# Binder substitutions against an Actinophytocola anti-sigma factor antagonist

The target is an anti-sigma factor antagonist from Actinophytocola.

Target sequence: MADALRRRPLLDVGVRPVGDGVALVTVSGEVDIATVPSLRAVLLPQAADHAVRLLVCDLSRVTFFGCSGVTALLDANAALTARGARLRLVAQTHAVLRPLAVTGMLSVLPVSSDVRGTLF

Starting binder sequence: MKRVYESKIVGPNIEITIEAKSEKEFEKLMKKAKKKLKKKLPKKNVKYVEKAVKQFLKMTKLFPNAELRGRLRLPEVGLIVDFESYPEED

Co-folded model of the target and the binder:
Amino acid sequence: MADALRRRPLLDVGVRPVGDGVALVTVSGEVDIATVPSLRAVLLPQAADHAVRLLVCDLSRVTFFGCSGVTALLDANAALTARGARLRLVAQTHAVLRPLAVTGMLSVLPVSSDVRGTLF
Amino acid sequence: MKRVYESKIVGPNIEITIEAKSEKEFEKLMKKAKKKLKKKLPKKNVKYVEKAVKQFLKMTKLFPNAELRGRLRLPEVGLIVDFESYPEED
């Protein structure tokens, strides 16, 4: 149905615990000015959750990552590091790596090309 | 450092391209674009565009040396607003 394709969410954000204080946030679609509140609504509570020692944000399926997304990651990182927890990113596409590079995030946060590098 | 500010606004019977070499010029051109949008779009959607412009300009101040991209997509009215800003080389 053509109408069902129009209603497909622009951004999908999931979260699950992986064990041992590790939470995995998975993001797919476009992180833009209109959708970033949905990302923040998942990411920031995880960053504030004292049970979370490592927050992994998997951006592998993100097709647009604007500068508003960078600030969401910065805010999450600040909250985690303030309590001795860590943020790690999974990203390998141009759409995500370039905005991270130009804003200096690659020098601040470890970025892995797959989830396995962040969990083990 | 001087920055280039660009925006492209695309929707049903809407195509507006903005290029400016100062924040003041960009805001002036964007204000004119918003007047055109008010004739074609609900007030709520135009207000969202105004919010997006403010947020993008704030980002250019937070990352003054970076090439930045922003986007506002409003599928309910078929509108896409792209923003780009980058330092001018000298």
């Amino acid at each position: 149905m053509a109408d069902a394709l129009r209603r497909r969410p622009l951004l999908d954000v999931g979260v699950r615990p992986v064990g041992d204080g590790v939470a995995l946030v998975t993001v797919s679609g476009e992180v833009d000015i209109a959708t970033v509140p949905s990302l923040r609504a998942v990411l920031l509570p995880q960053a504030a959750d004292h049970a979370v020692r490592l927050l992994v944000c998997d951006l592998s399926r993100v097709t647009f990552f604007g500068c508003s997304g960078v600030t969401a990651l910065l805010d999450a990182n600040a909250a985690l590091t303030a309590r001795g927890a860590r943020l790690r990113l999974v990203a390998q596409t141009h759409a995500v790596l370039r905005p991270l590079a130009v804003t200096g995030m690659l020098s601040v946060l470890p970025v892995s090309s797959d989830v396995r590098g962040t969990l083990f | 450092m001087k920055r280039v500010y660009e925006s492209k606004i695309v929707g049903p019977n809407i195509e507006i391209t903005i290029e400016a070499k100062s924040e003041k010029e960009f805001e002036k051109l964007m204000k004119k674009a918003k007047k055109k949008l008010k004739k074609k779009l609900p007030k709520k959607n135009v207000k969202y565009v105004e919010k997006a412009v403010k947020q993008f300009l704030k980002m250019t101040k937070l990352f003054p040396n970076a090439e930045l991209r922003g986007r506002l997509r409003l599928p309910e009215v078929g509108l896409i607003v792209d923003f780009e800003s980058y330092p001018e080389e000298d």

However plausible, the structures and binding effects described here are computed, not measured.

## 1. Position 66

With A to P at position 66, affinity for the target will probably decrease. In this binder loop, alanine only grazes target V102, whereas proline rests against it. The added contact does not explain the loss, though proline may constrain the loop unfavorably. The starting binder remains the template, the best design so far.

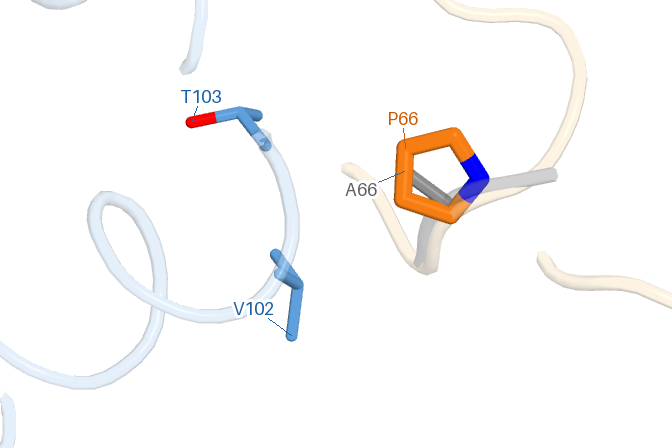
A to P at position 66 beside target V102 and T103, with the old side chain gray, the new one orange and target residues blue. Throughout, dashed lines are the polar contacts of just the one model drawn; the text counts only contacts that most of the models share.

## 2. Position 48

Y to M at position 48 leaves predicted affinity about unchanged. The tyrosine, in the binder's second helix, only brushes target A34, and methionine makes no lasting contact. This position appears peripheral, and the template keeps tyrosine.

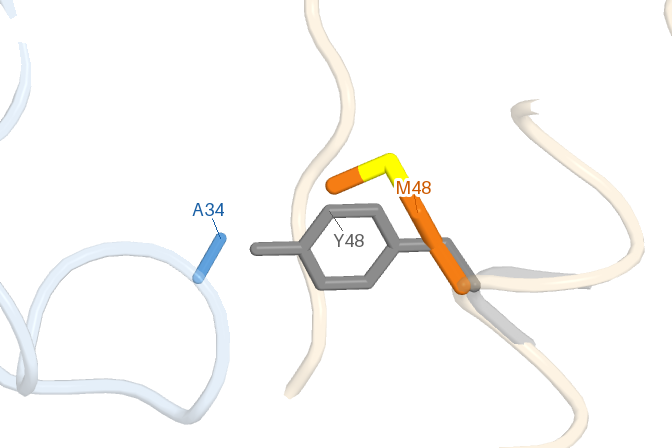
Y to M at position 48, with target A34.

## 3. Positions 52, 68 and 71

The binder bearing A to L at position 52, L to A at position 68 and R to P at position 71 is predicted to bind less well than the template. Positions 52 and 68 loosen their packing on target I33 and C67, respectively. In the binder's third strand, P71 loses arginine's salt bridge to target E30 and, lacking an amide hydrogen, the backbone hydrogen bond to I33. The pose shifts, and no single substitution can be blamed. None is kept.

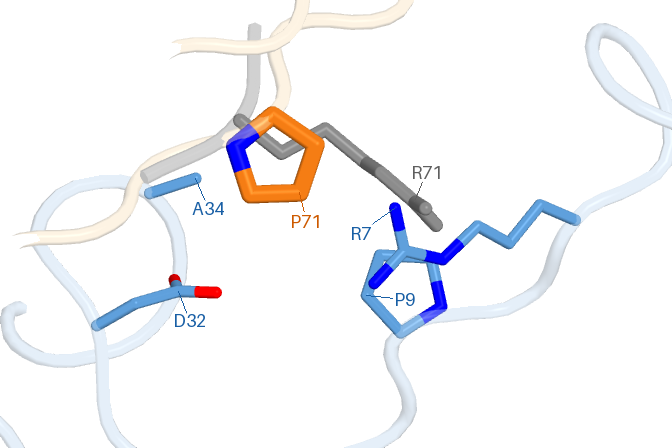
R to P at position 71 near target D32 and A34, with the old binder laid onto the new pose.

## 4. Position 59

One would expect H in place of M at position 59 to tighten binding. From the second helix, methionine packs against target C67 and T71; histidine packs against C67 and S68, while binder L68 eases away from C67. A polar ring may suit this hydroxyl-bearing patch better than a thioether. This design becomes the template.

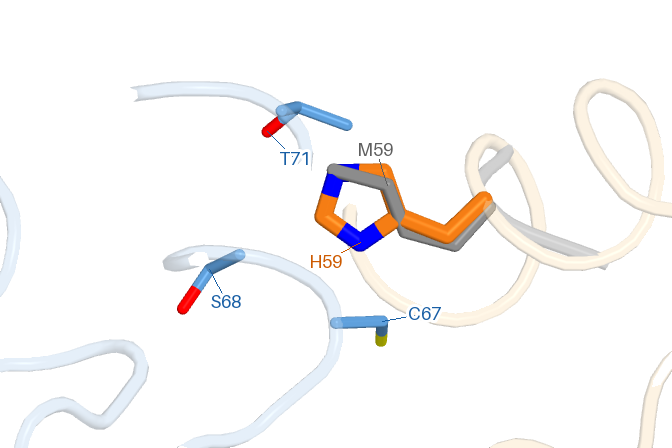
M to H at position 59, with target C67, S68 and T71.

## 5. Position 63

The modeled complex suggests that F to L at position 63 weakens binding. Phenylalanine reaches from a binder loop onto target T71, L74 and T103, whereas leucine only skims V70, T71 and L74. Leucine seems to fit this surface poorly, and new packing by binder E67 and L68 does not compensate. F63 stays.

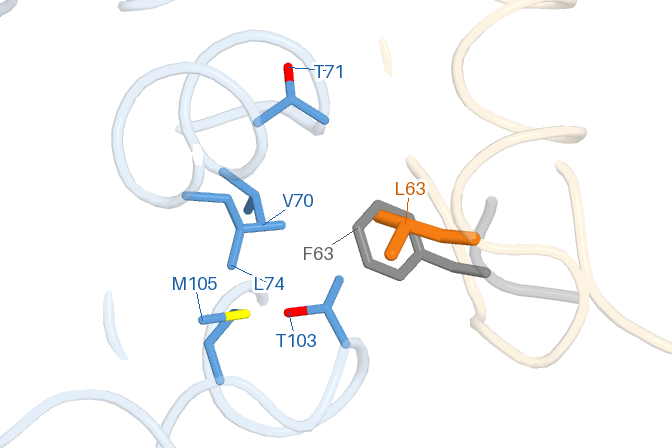
F to L at position 63, with target V70, T71, L74 and T103.

## 6. Position 72

With L to F at position 72, predicted binding strength is roughly level with the template's. Both hydrophobic side chains cover target I33 and A34 from the third strand. Binder H59 gains a hydrogen bond to target T71 while binder R73 loses one to D32, perhaps an even trade. The template is unchanged.

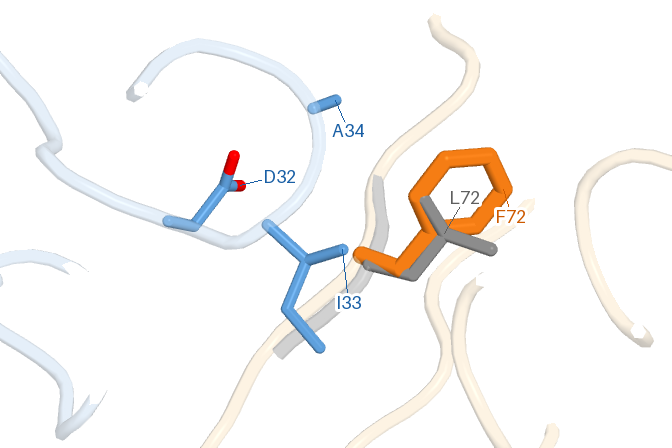
L to F at position 72, with target D32, I33 and A34.

## 7. Position 67

With E to P at position 67, affinity will probably stay about the same. This loop residue exchanges a salt bridge with target R98 for nonpolar packing on V102, so the charge pair appears replaceable. The template retains glutamate.

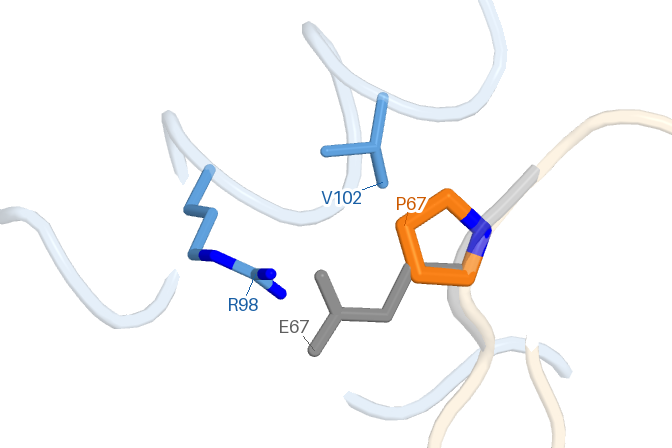
E to P at position 67, with target R98 and V102.

## 8. Positions 52, 68 and 70

Combining A to G at position 52, L to F at position 68 and G to F at position 70 brings a large loss of predicted affinity. In the template, A52 packs on target I33, L68 grazes C67 and T103, and G70 grazes F64. The variant cannot be placed reliably. Aromatic rings may crowd the third strand, and glycine may destabilize the helix, but these effects are not separable. The design is dropped.

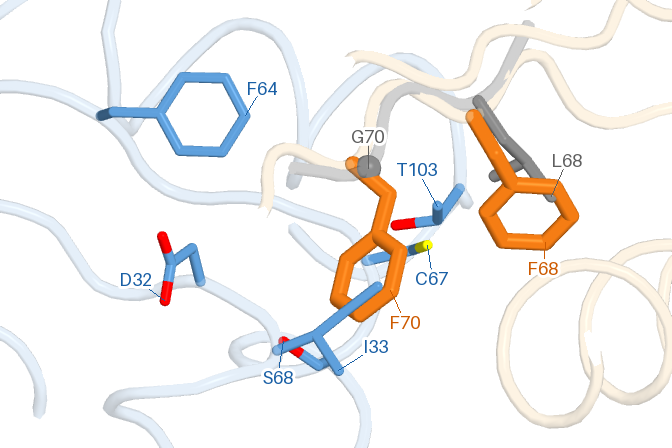
L to F at position 68 and G to F at position 70, laid onto the earlier pose near target I33, F64 and C67.

## 9. Positions 69, 70 and 71

The binder bearing R to M at position 69, G to L at position 70 and R to Y at position 71 is predicted to bind far worse than the template. This stretch normally forms backbone hydrogen bonds with target C67 and I33 and a salt bridge with E30. No dependable pose emerges. Lost charge at 71 or added bulk at 70 could contribute, and the template stands.

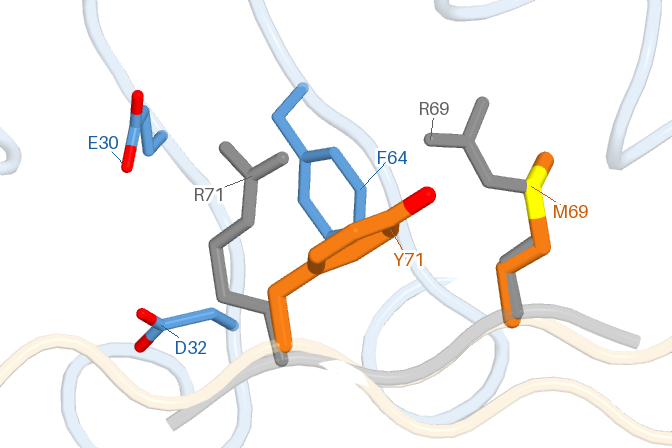
R to Y at position 71 and R to M at position 69, laid onto the earlier pose near target E30, D32 and F64.

## 10. Position 73

One would expect R to I at position 73 to weaken binding greatly. Isoleucine preserves the strand's packing on target L10 but loses the salt bridge to E30 and the backbone hydrogen bond to D32. Binder P75 gains contact with target L5, yet nonpolar packing seems a poor replacement for positive charge beside this acidic patch. R73 stays.

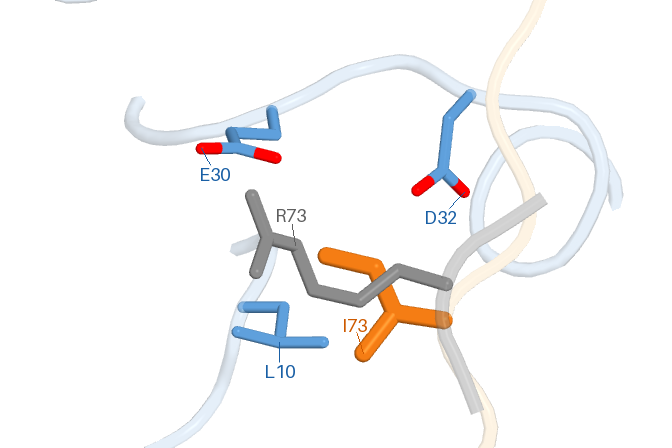
R to I at position 73, with target L10, E30 and D32.

## 11. Positions 67, 69 and 72

The modeled complex suggests that E to P at position 67, R to I at position 69 and L to F at position 72 together tighten binding. I69 keeps the backbone hydrogen bond to target C67 and adds packing on F64; its branched side chain also suits a strand. P67 and F72 reproduce their earlier contacts, again with binder H59 bonding to target T71 and binder R73 releasing D32. Since each is neutral alone, I69 is the likeliest source of the gain, although the combination may matter. All three enter the template.

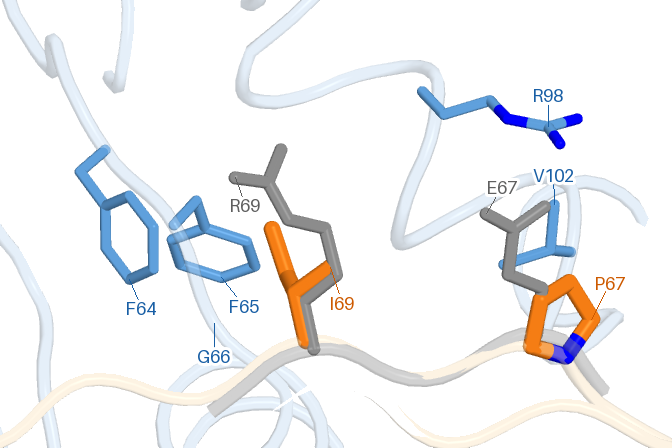
R to I at position 69 and E to P at position 67, with target F64, R98 and V102.

## 12. Positions 52, 72 and 83

With A to L at position 52 and F to Y at positions 72 and 83, predicted binding strength falls far below the template's. All three original residues pack on target I33. L52 and the fourth strand's Y83 still do, joined by binder F56, but Y72 holds only A34, and binder R71 loses its packing on D32. Extra bulk and hydroxyl groups may disturb this nonpolar cluster, though no substitution is isolated. None is retained.

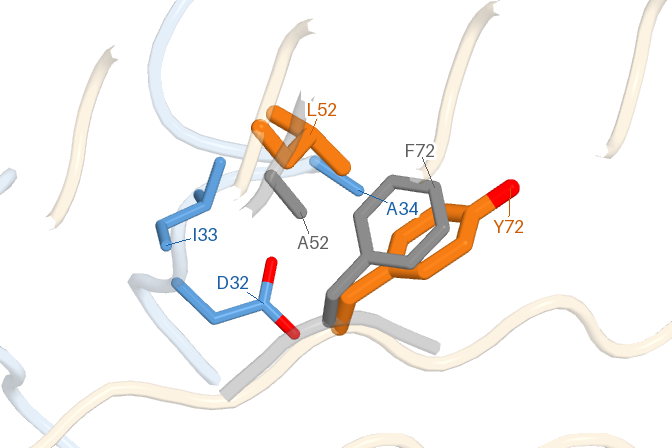
F to Y at position 72 and A to L at position 52, with target D32, I33 and A34.

## 13. Position 75

With P to D at position 75, affinity will probably drop sharply. Proline, in the loop after the third strand, lies against target L10; with aspartate, no credible pose is found. A charge is plausibly unwelcome beside leucine, and the loop may also need proline's rigidity. P75 stays.

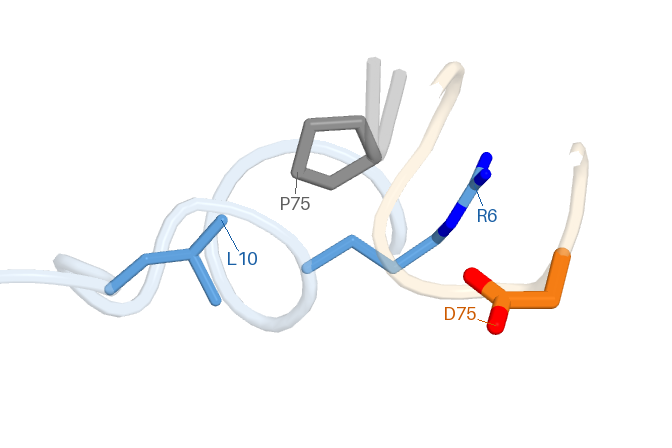
P to D at position 75, laid onto the earlier pose near target R6 and L10.

## 14. Position 90

D to N at position 90 makes little difference to predicted affinity. Neither residue, at the binder's C-terminus, maintains contact with the target, which probably explains the indifference to charge. The template is unchanged.

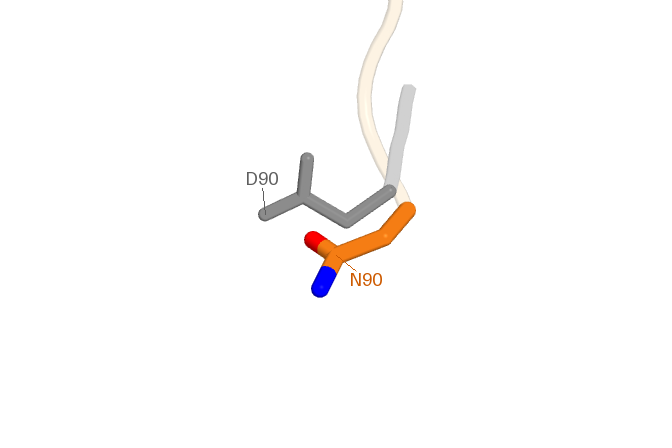
D to N at position 90, with no target residue close enough to be drawn.

## 15. Position 71

The binder bearing R to L at position 71 is predicted to bind far worse than the template, and its pose becomes uncertain. Arginine pairs with target E30, packs along D32 and F64, and forms a backbone hydrogen bond with I33. Leucine could still offer that backbone bond, so the long, charged side chain itself appears important. R71 stays.

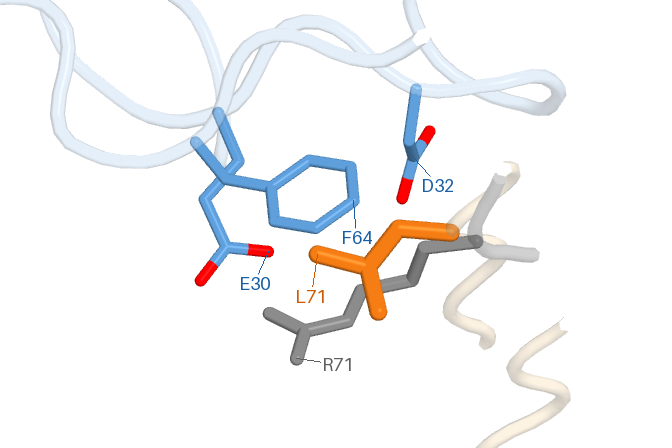
R to L at position 71, laid onto the earlier pose near target E30, D32 and F64.

## 16. Position 70

One would expect G to D at position 70 to strengthen binding. Glycine hardly reaches target F64. Aspartate nestles against I33, G66 and C67, hydrogen-bonding to the backbone of I33, C67 and S68 and to the S68 side chain. Because C67 and S68 begin a target helix, the carboxylate probably caps exposed amide groups, a role unavailable to the phenylalanine and leucine tried here. Although binder F63 loses its packing on target T71, this design becomes the template.

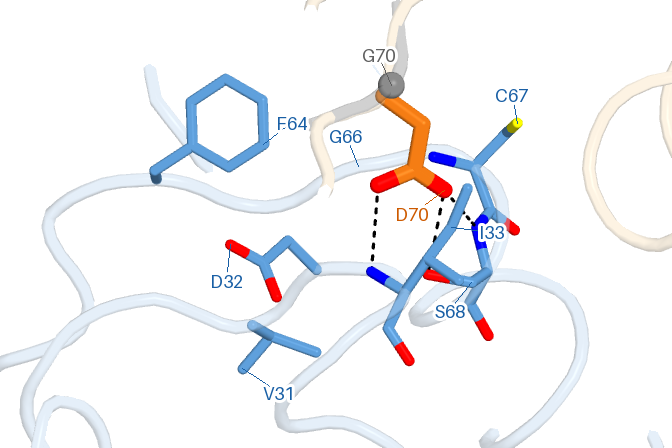
G to D at position 70, with target I33, G66, C67 and S68.

## 17. Position 63

The modeled complex suggests that F to I at position 63 leaves binding about the same. Phenylalanine covers target V70, L74 and T103; isoleucine keeps only T103, and binder A52 loses its packing on I33. The contacts do not explain this tolerance, and the earlier leucine variant had a different template. F63 is retained.

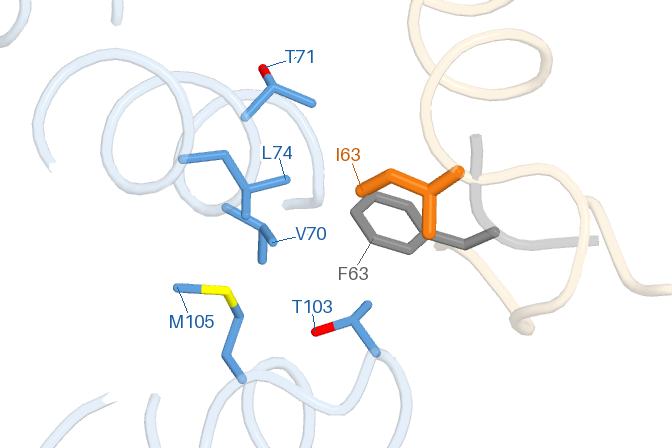
F to I at position 63, with target V70, L74 and T103.

## What the predictions favor

The best design is design 16, which carries H59, P67, I69, D70 and F72. It is predicted to bind far better than the starting binder, with a confidently modeled interface.

Final binder sequence: MKRVYESKIVGPNIEITIEAKSEKEFEKLMKKAKKKLKKKLPKKNVKYVEKAVKQFLKHTKLFPNAPLIDRFRLPEVGLIVDFESYPEED

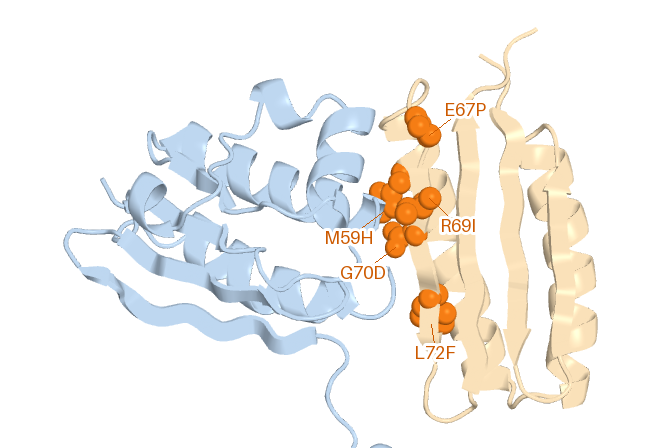
The final complex, with the target pale blue, the binder pale orange and side chains that differ from the start as orange spheres.

The predictions favor a binder strand whose backbone at positions 69 and 71 hydrogen-bonds to target C67 and I33. Along it, they favor a branched hydrophobic residue at 69 against target F64, aspartate at 70 facing the start of the target helix, and arginines at 71 and 73 beside target E30.

Around that strand, binder H59 suits target S68 and T71. Binder A52, F83 and phenylalanine or leucine at 72 cover target I33, while binder P75 meets target L10. Binder F63 covers target V70, L74 and T103, although isoleucine serves about as well in the final design. Positions 48, 67 and 90 tolerate the substitutions tried.

The predictions disfavor nonpolar replacements for R71 or R73, aspartate at 75, proline at 66 and leucine at 63. Bulky hydrophobic residues at 70 and larger or more polar groups around target I33 also look unfavorable, though that evidence comes only from combined substitutions.